Designing a nanobody against a Clostridium YmaF family protein

The nanobody covers a largely hydrophobic surface of strands and loops on its target, a YmaF family protein from Clostridium. All structures here, and all verdicts on whether binding strengthens, weakens or holds, are computed rather than measured.

Target: MKQSQTNKRQTHNHEFQSSVDYVKDGEGMEHSHRIAGVTGPSIKDGQSHVHKVNIFIDTSSDHYHEISGTTVPALYINGRKHVHLLMGTTTYDDGHEHNYYLTTLVEDPTTMQKDNKY

Starting nanobody: EVQLVESGGGLVQPGGSLRLSCAASGFTVSDAIMGWFRQAPGQEREFVALISNIGGITDYSDSARGRFTISRDNAKNTVYLQMNSLKPEDTGVYFCAALIIYSEDGSDYSDYWGQGTQVTVSS

Folding the sequences together gives this model.
């Protein structure tokens, strides 16, 4: 069994949950799709960072789309945690596409707090 | 009532400069993450610049870095975007946005958007 060739220190990613806007499908039915996923790892962007997203969204009206995009740079909350905004348009399928706009959750939301010095 | 009002757009020649203003009411700009976004016809709205509420940290898209500067005047409750060395590719509607996050995990937030101001860079 081969050992991994990289032991790079991981940084972080972010969970997100949302929905796309309502549009008519190819048969005229108004519908939406749910969005759920986790971003890729941080990518340096100037003095901050961004994350890439490449996921499928769920089936609605017998079809689905993909989301592929890059978040805006980190949006810090009170100096300790941050979120990212992701907006864009899904892939075109079944005669249409959807717009979406969402904010991720903070990084590492489930680690128990400890009394750390910085 | 939260309002964001952009101004300062217009027609400018390539290589020129413009200063956009975003006057805020209904909240204090230093309590929000403020940003500028732009949208050309037929294209997705894209990030241009942001300034954080904490520490006033700024960041920029690759296309804006080195040419654009976001700044904040807390006394006037206004955010600016100084745009230098403008290119035809910078043409679009520029929107000011505010993000106020209420929860520690980011799940409880409000976002506000202005109506936009047109910037046209052409010879």
């Amino acid at each position: 069994m081969k050992q991994s060739q990289t032991n790079k220190r991981q940084t972080h990613n972010h969970e997100f949950q949302s929905s796309v806007d309502y549009v008519k499908d190819g048969e005229g039915m108004e519908h939406s799709h749910r969005i759920a996923g986790v971003t890729g790892p941080s990518i340096k962007d100037g003095q901050s960072h961004v994350h890439k997203v490449n996921i499928f969204i769920d089936t609605s009206s017998d079809h689905y789309h993909e989301i592929s995009g890059t978040t805006v740079p980190a949006l810090y909350i009170n100096g300790r945690k941050h979120v990212h905004l992701l907006m864009g348009t899904t892939t075109y399928d079944d005669g249409h596409e959807h717009n979406y706009y969402l904010t991720t959750l903070v990084e590492d939301p489930t680690t128990m707090q400890k009394d750390n010095k910085y | 009532e939260v309002q964001l009002v952009e101004s300062g757009g217009g027609l400018v020649q390539p290589g020129g400069s413009l200063r956009l203003s975003c006057a805020a009411s209904g909240f204090t700009v230093s309590d929000a993450i403020m940003g500028w976004f732009r949208q050309a016809p037929g294209q997705e709205r894209e990030f241009v610049a942001l300034i954080s509420n904490i520490g006033g940290i700024t960041d920029y898209s690759d296309s804006a870095r080195g040419r654009f500067t976001i700044s904040r005047d807390n006394a006037k409750n206004t955010v600016y975007l100084q745009m230098n060395s403008l290119k035809p590719e910078d043409t679009g509607v520029y929107f000011c946005a505010a993000l106020i996050i209420y929860s520690e995990d980011g799940s409880d937030y409000s976002d506000y958007w202005g109506q936009g101001t047109q910037v046209t860079v052409s010879s």

Numbering is sequential along each chain, not an antibody scheme. Residues belong to the binder unless marked as the target's. Each candidate is compared with the baseline, the best design so far.

1. Problem: In CDR2, Ile54 rests against target Asn78 and Gly79; in CDR3, Ser107 grazes target Leu105. What do Ile54→Ser and Ser107→Met do together? Solution: Predicted affinity falls sharply. No reliable pose emerges, so contacts cannot explain the loss, and neither substitution can be blamed alone.

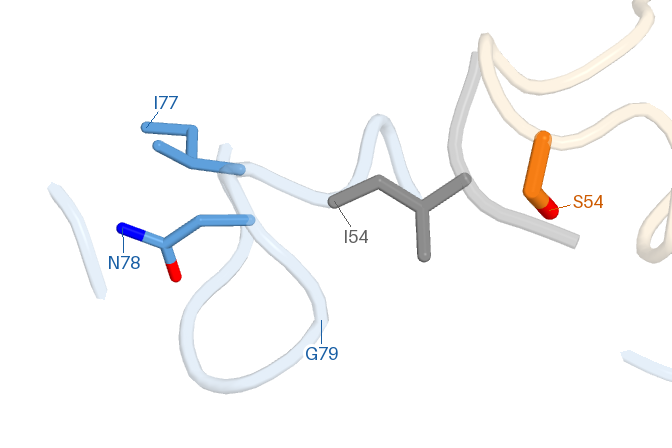
Ile54→Ser, overlaid on the baseline pose near target Ile77, Asn78 and Gly79, with the old side chain gray, the new orange and the target's residues blue. These views use one predicted model apiece and draw its polar contacts as dashes; only those that persist from model to model count as bonds in the text.

2. Problem: Glu104 in CDR3 brushes target Ile77 and Val106. How does Glu104→Asp fare? Solution: Predicted binding is essentially unchanged. Asp104 also brushes target Asn78, while Arg65 loses its salt bridge to target Asp45. Side-chain length seems unimportant at 104.

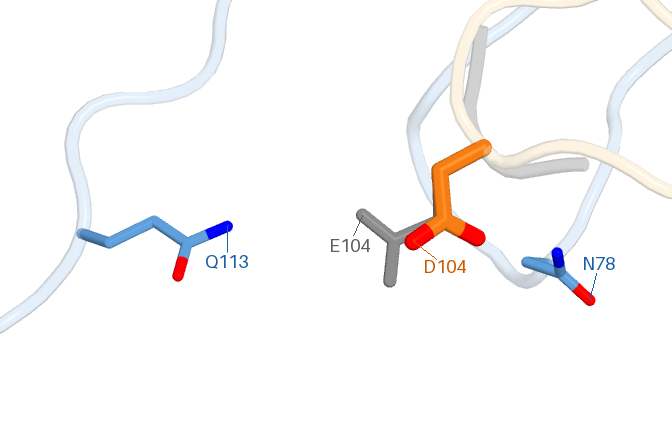
Glu104→Asp near target Asn78 and Gln113.

3. Problem: Asp105 in CDR3 shares a backbone-to-backbone hydrogen bond with target Val106. What follows from Asp105→Val? Solution: Predicted affinity holds steady. Valine packs against target Val106 and keeps the bond, which needs no side-chain atoms and probably explains the tolerance.

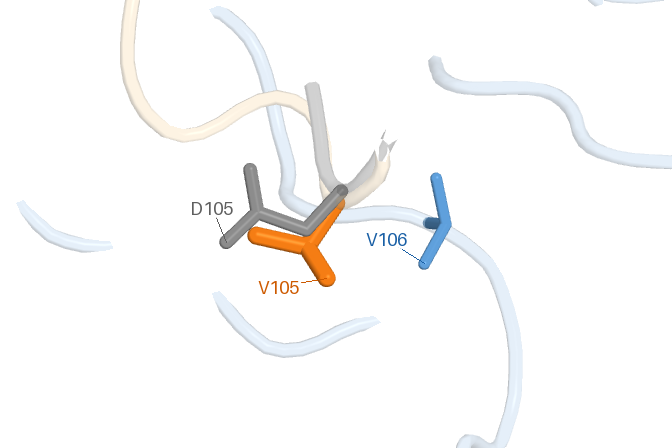
Asp105→Val beside target Val106.

4. Problem: Asp111 in CDR3 lies against target Tyr101. What does Asp111→Phe do? Solution: It brings a predicted gain and enters the baseline. Phe111 contacts target Leu85 as well as Tyr101. This hydrophobic patch probably prefers a nonpolar ring to a charge that is costly to bury.

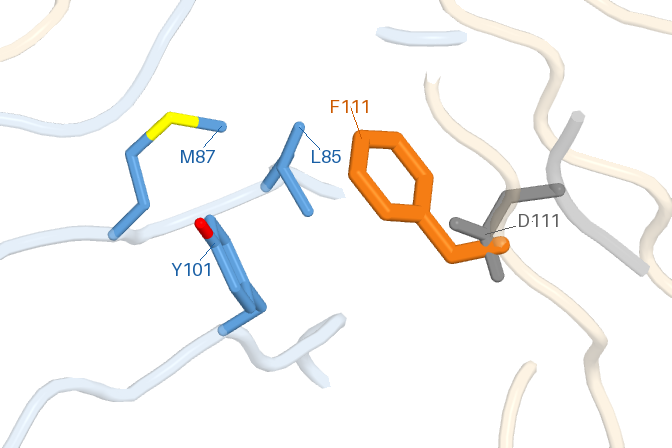
Asp111→Phe among target Leu85, Met87 and Tyr101.

5. Problem: Ile57 in CDR2 has no lasting contact with the target. Does Ile57→Ala matter? Solution: Predicted binding stays about level. Alanine is similarly disengaged, so trimming the side chain apparently costs little.

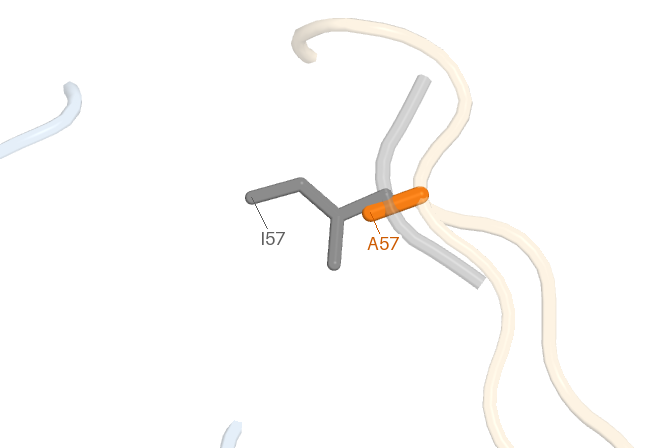
Ile57→Ala, with no target residue near enough to draw.

6. Problem: Leu99 in CDR3 lightly touches target Leu75 and Thr103. What comes of Leu99→Asn? Solution: Predicted binding is reduced. Asn99 meets target Leu85 and hydrogen-bonds to target Thr103, but that bond may not repay the cost of stripping water from an amide in nonpolar surroundings.

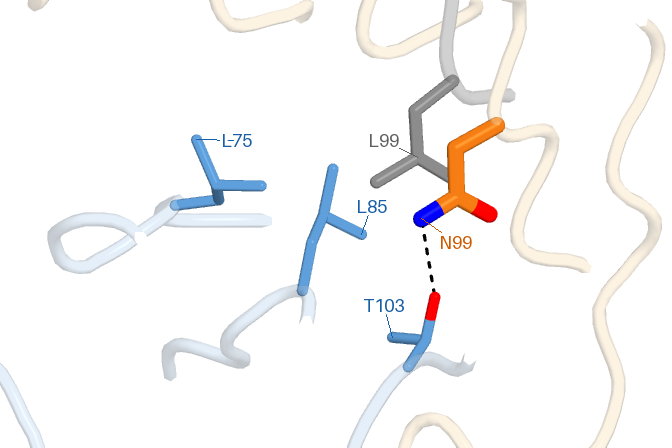
Leu99→Asn among target Leu75, Leu85 and Thr103.

7. Problem: Gly106 in CDR3 skims target Ile77, Val83, Thr104, Leu105 and Val106. What happens with Gly106→Arg? Solution: The predicted loss is large. Arginine only grazes target Leu105, and although Glu104 gains a hydrogen bond to target Asn78, Asp105 loses its backbone bond to target Val106. The bulky side chain probably pushes the loop out of place.

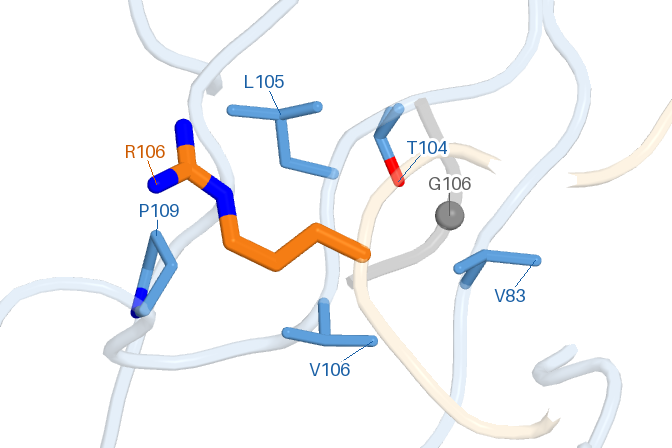
Gly106→Arg near target Val83, Thr104, Leu105 and Val106.

8. Problem: Tyr109 in CDR3 packs against target Thr103 and hydrogen-bonds to its backbone, while Gly106 skims the nearby target loops. How do Gly106→Arg and Tyr109→Leu fare together? Solution: Predicted affinity falls steeply. The pose shifts, Leu109 meets target Val83, Arg106 finds no stable partner, and the Asp105 backbone bond disappears. Arginine alone brings a large predicted loss, so leucine's share is unclear.

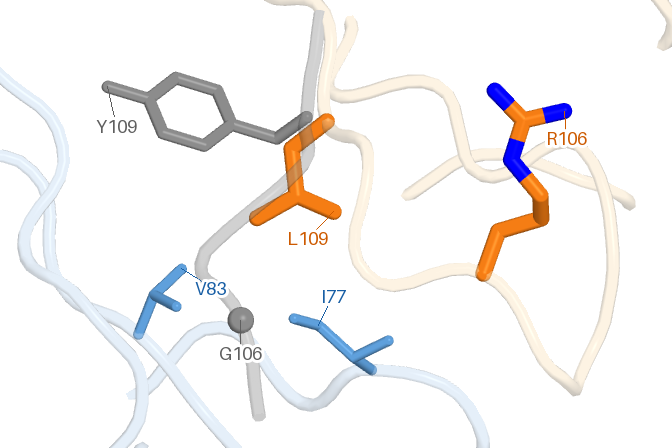
Gly106→Arg and Tyr109→Leu near target Ile77 and Val83, with the old binder overlaid on the new pose.

9. Problem: Gly106 sits close to target Ile77, Val83 and Thr104 through Val106. What about Gly106→Ser? Solution: Predicted binding is reduced, though less than with arginine. Serine keeps those light contacts and adds target Thr103. Even a small side chain may crowd this spot, or the loop may need glycine's backbone freedom.

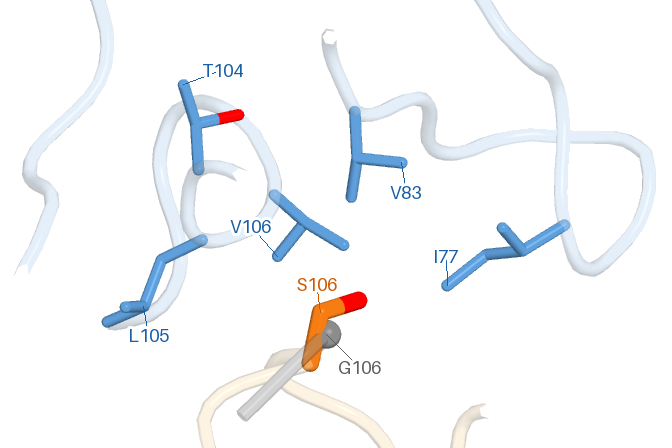
Gly106→Ser among target Ile77, Val83 and Thr104 through Val106.

10. Problem: In this baseline, Glu104 leans on target Met112, and Gly106 has the same light contacts. What results from Glu104→Asp with Gly106→Arg? Solution: There is a large predicted loss, and no dependable pose. Given the earlier single substitutions, arginine is the likelier cause.

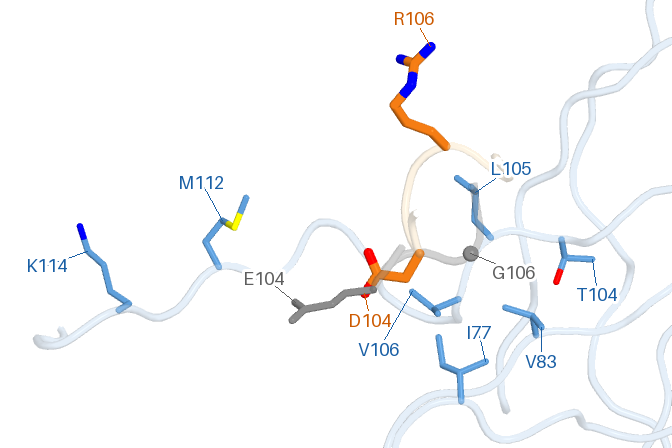
Glu104→Asp and Gly106→Arg near target Ile77, Val83, Val106 and Met112.

11. Problem: Leu50 in CDR2 contacts target Leu75, and Ile101 in CDR3 contacts target Ile77. What do Leu50→Met and Ile101→Met do? Solution: Predicted affinity hardly moves. Met50 keeps its partner, while Met101 touches target Ile77 more loosely. Both remain hydrophobic, which may be why the pair is tolerated.

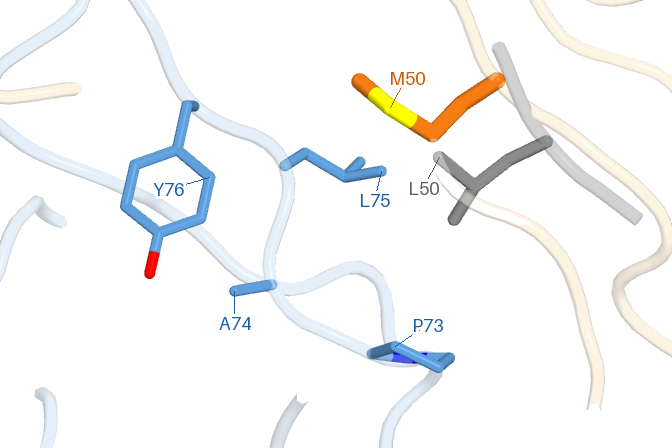
Leu50→Met beside target Pro73 through Tyr76.

12. Problem: Ile54 now rests on target Ile77 and Asn78. How does Ile54→Ala compare? Solution: Predicted binding is much the same. Alanine settles against target Tyr76 instead, suggesting that this position does not need isoleucine's bulk.

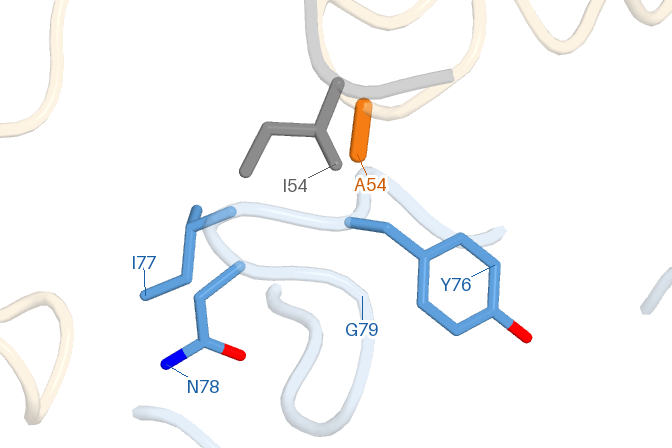
Ile54→Ala beside target Tyr76 through Gly79.

13. Problem: With Glu104 against target Met112, what does Glu104→Asp alone do in this baseline? Solution: No clear gain or loss is predicted. Asp104 trades that packing for glancing contacts with target Ile77 and Val106, so the original contact seems dispensable.

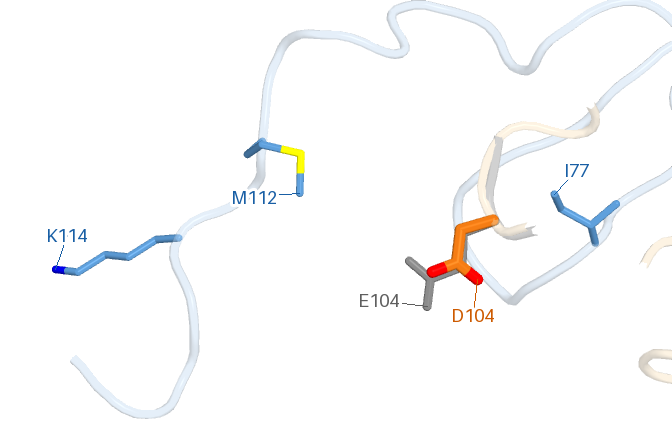
Glu104→Asp near target Ile77, Met112 and Lys114.

14. Problem: Tyr109 meets target Thr103 through packing and a hydrogen bond to its backbone. What is the effect of Tyr109→Trp? Solution: Predicted affinity is roughly preserved. Tryptophan loses the bond but spreads across target Tyr101, Leu102 and Thr103, and the broader packing may compensate.

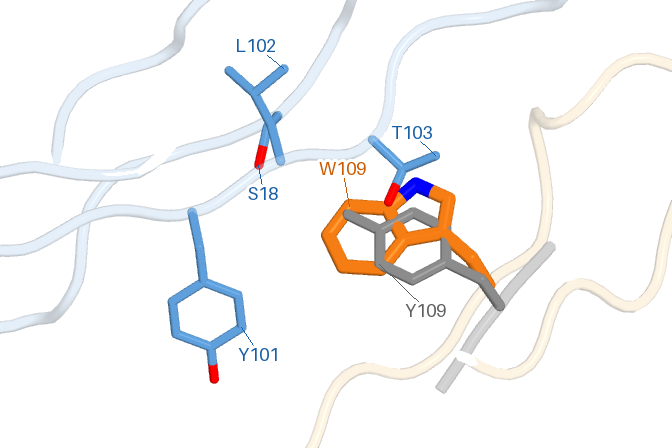
Tyr109→Trp near target Ser18 and Tyr101 through Thr103.

15. Problem: Leu50 sits against target Leu75. What follows from Leu50→Tyr? Solution: Predicted affinity rises, and this candidate becomes the baseline. Tyr50 packs against target Ala74 and Leu75 and hydrogen-bonds to the backbone of target Ala74 and Tyr76. Its ring likely preserves the nonpolar contact while its hydroxyl reaches polar groups that leucine cannot satisfy.

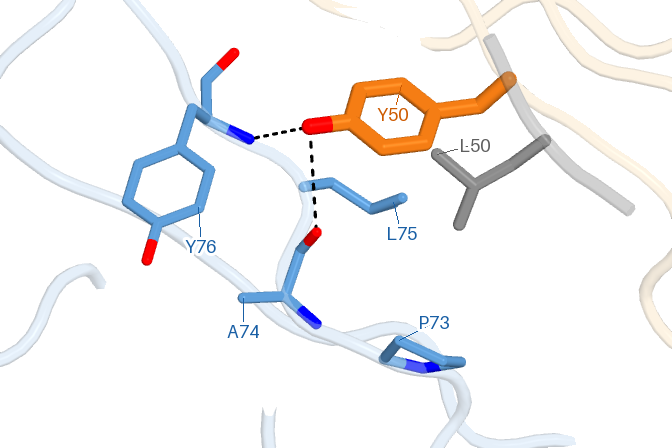
Leu50→Tyr beside target Pro73 through Tyr76.

16. Problem: Ile57 now touches target Tyr76, and Phe111 lies on target Leu85 and Tyr101. What do Ile57→Ala and Phe111→Leu do together? Solution: Predicted binding is improved, and both are carried forward. Leu111 keeps both partners, while Ala57 has no steady one. Ser52 gains a hydrogen bond to the backbone of target Tyr76 and Trp113 meets target Tyr101, though Tyr50 loses its bond to target Ala74. The interface may settle more snugly, but neither substitution is tested alone on this baseline.

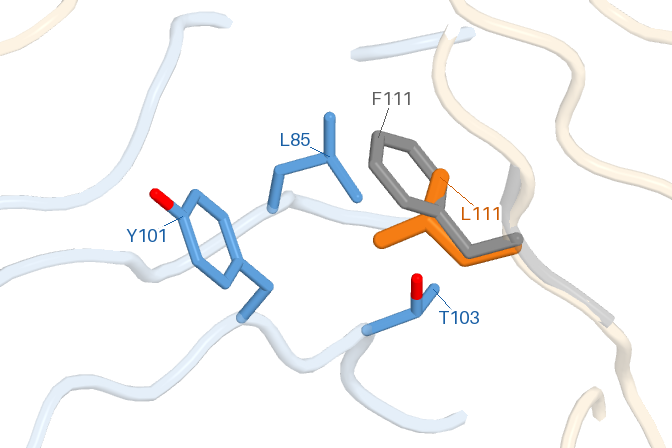
Phe111→Leu among target Leu85, Tyr101 and Thr103.

17. Problem: Asn53 in CDR2 brushes target Tyr76 and Ile77. How does Asn53→Ile fare? Solution: Predicted binding is about unchanged, so the baseline stands. Ile53 packs against target Ile77, but Leu111 loses contact with target Tyr101, perhaps offsetting any benefit.

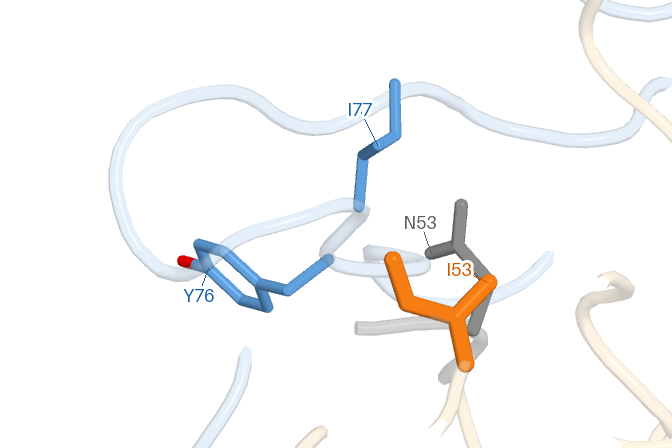
Asn53→Ile beside target Tyr76 and Ile77.

The best design is candidate 16, which carries Leu50→Tyr, Ile57→Ala and Asp111→Leu. It shows a large predicted gain over the start, and its interface is modelled with confidence.

Final nanobody: EVQLVESGGGLVQPGGSLRLSCAASGFTVSDAIMGWFRQAPGQEREFVAYISNIGGATDYSDSARGRFTISRDNAKNTVYLQMNSLKPEDTGVYFCAALIIYSEDGSDYSLYWGQGTQVTVSS

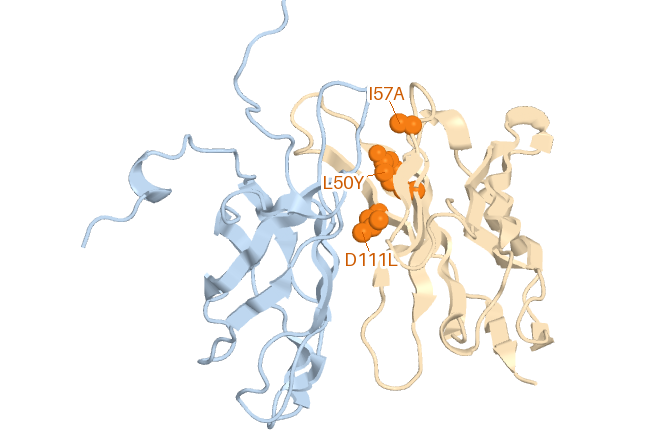
The final complex, with the target pale blue, the binder pale orange and side chains that differ from the start as orange spheres.

The predictions favor a broad hydrophobic face secured by hydrogen bonds to the target's backbone. Framework Phe37, Phe47 and Trp113 together cover target Val72, Pro73, Leu85, Met87 and Tyr101, while Ile33 and Ile101 cover target Leu75, Ile77 and Val83. Tyr50 and Ser52 bond to the backbone of target Tyr76, Tyr109 to that of target Thr103, and the main chain of Asp105 to that of target Val106.

The favored side chains are tyrosine at 50, a hydrophobe such as leucine or phenylalanine at 111, and leucine over asparagine at 99. Tyrosine and tryptophan serve about equally at 109, and positions 53, 54, 57, 104 and 105 tolerate the single substitutions tried. The predictions argue against pairing Ser54 with Met107, and against replacing Gly106, where even serine reduces predicted binding and arginine reduces it greatly.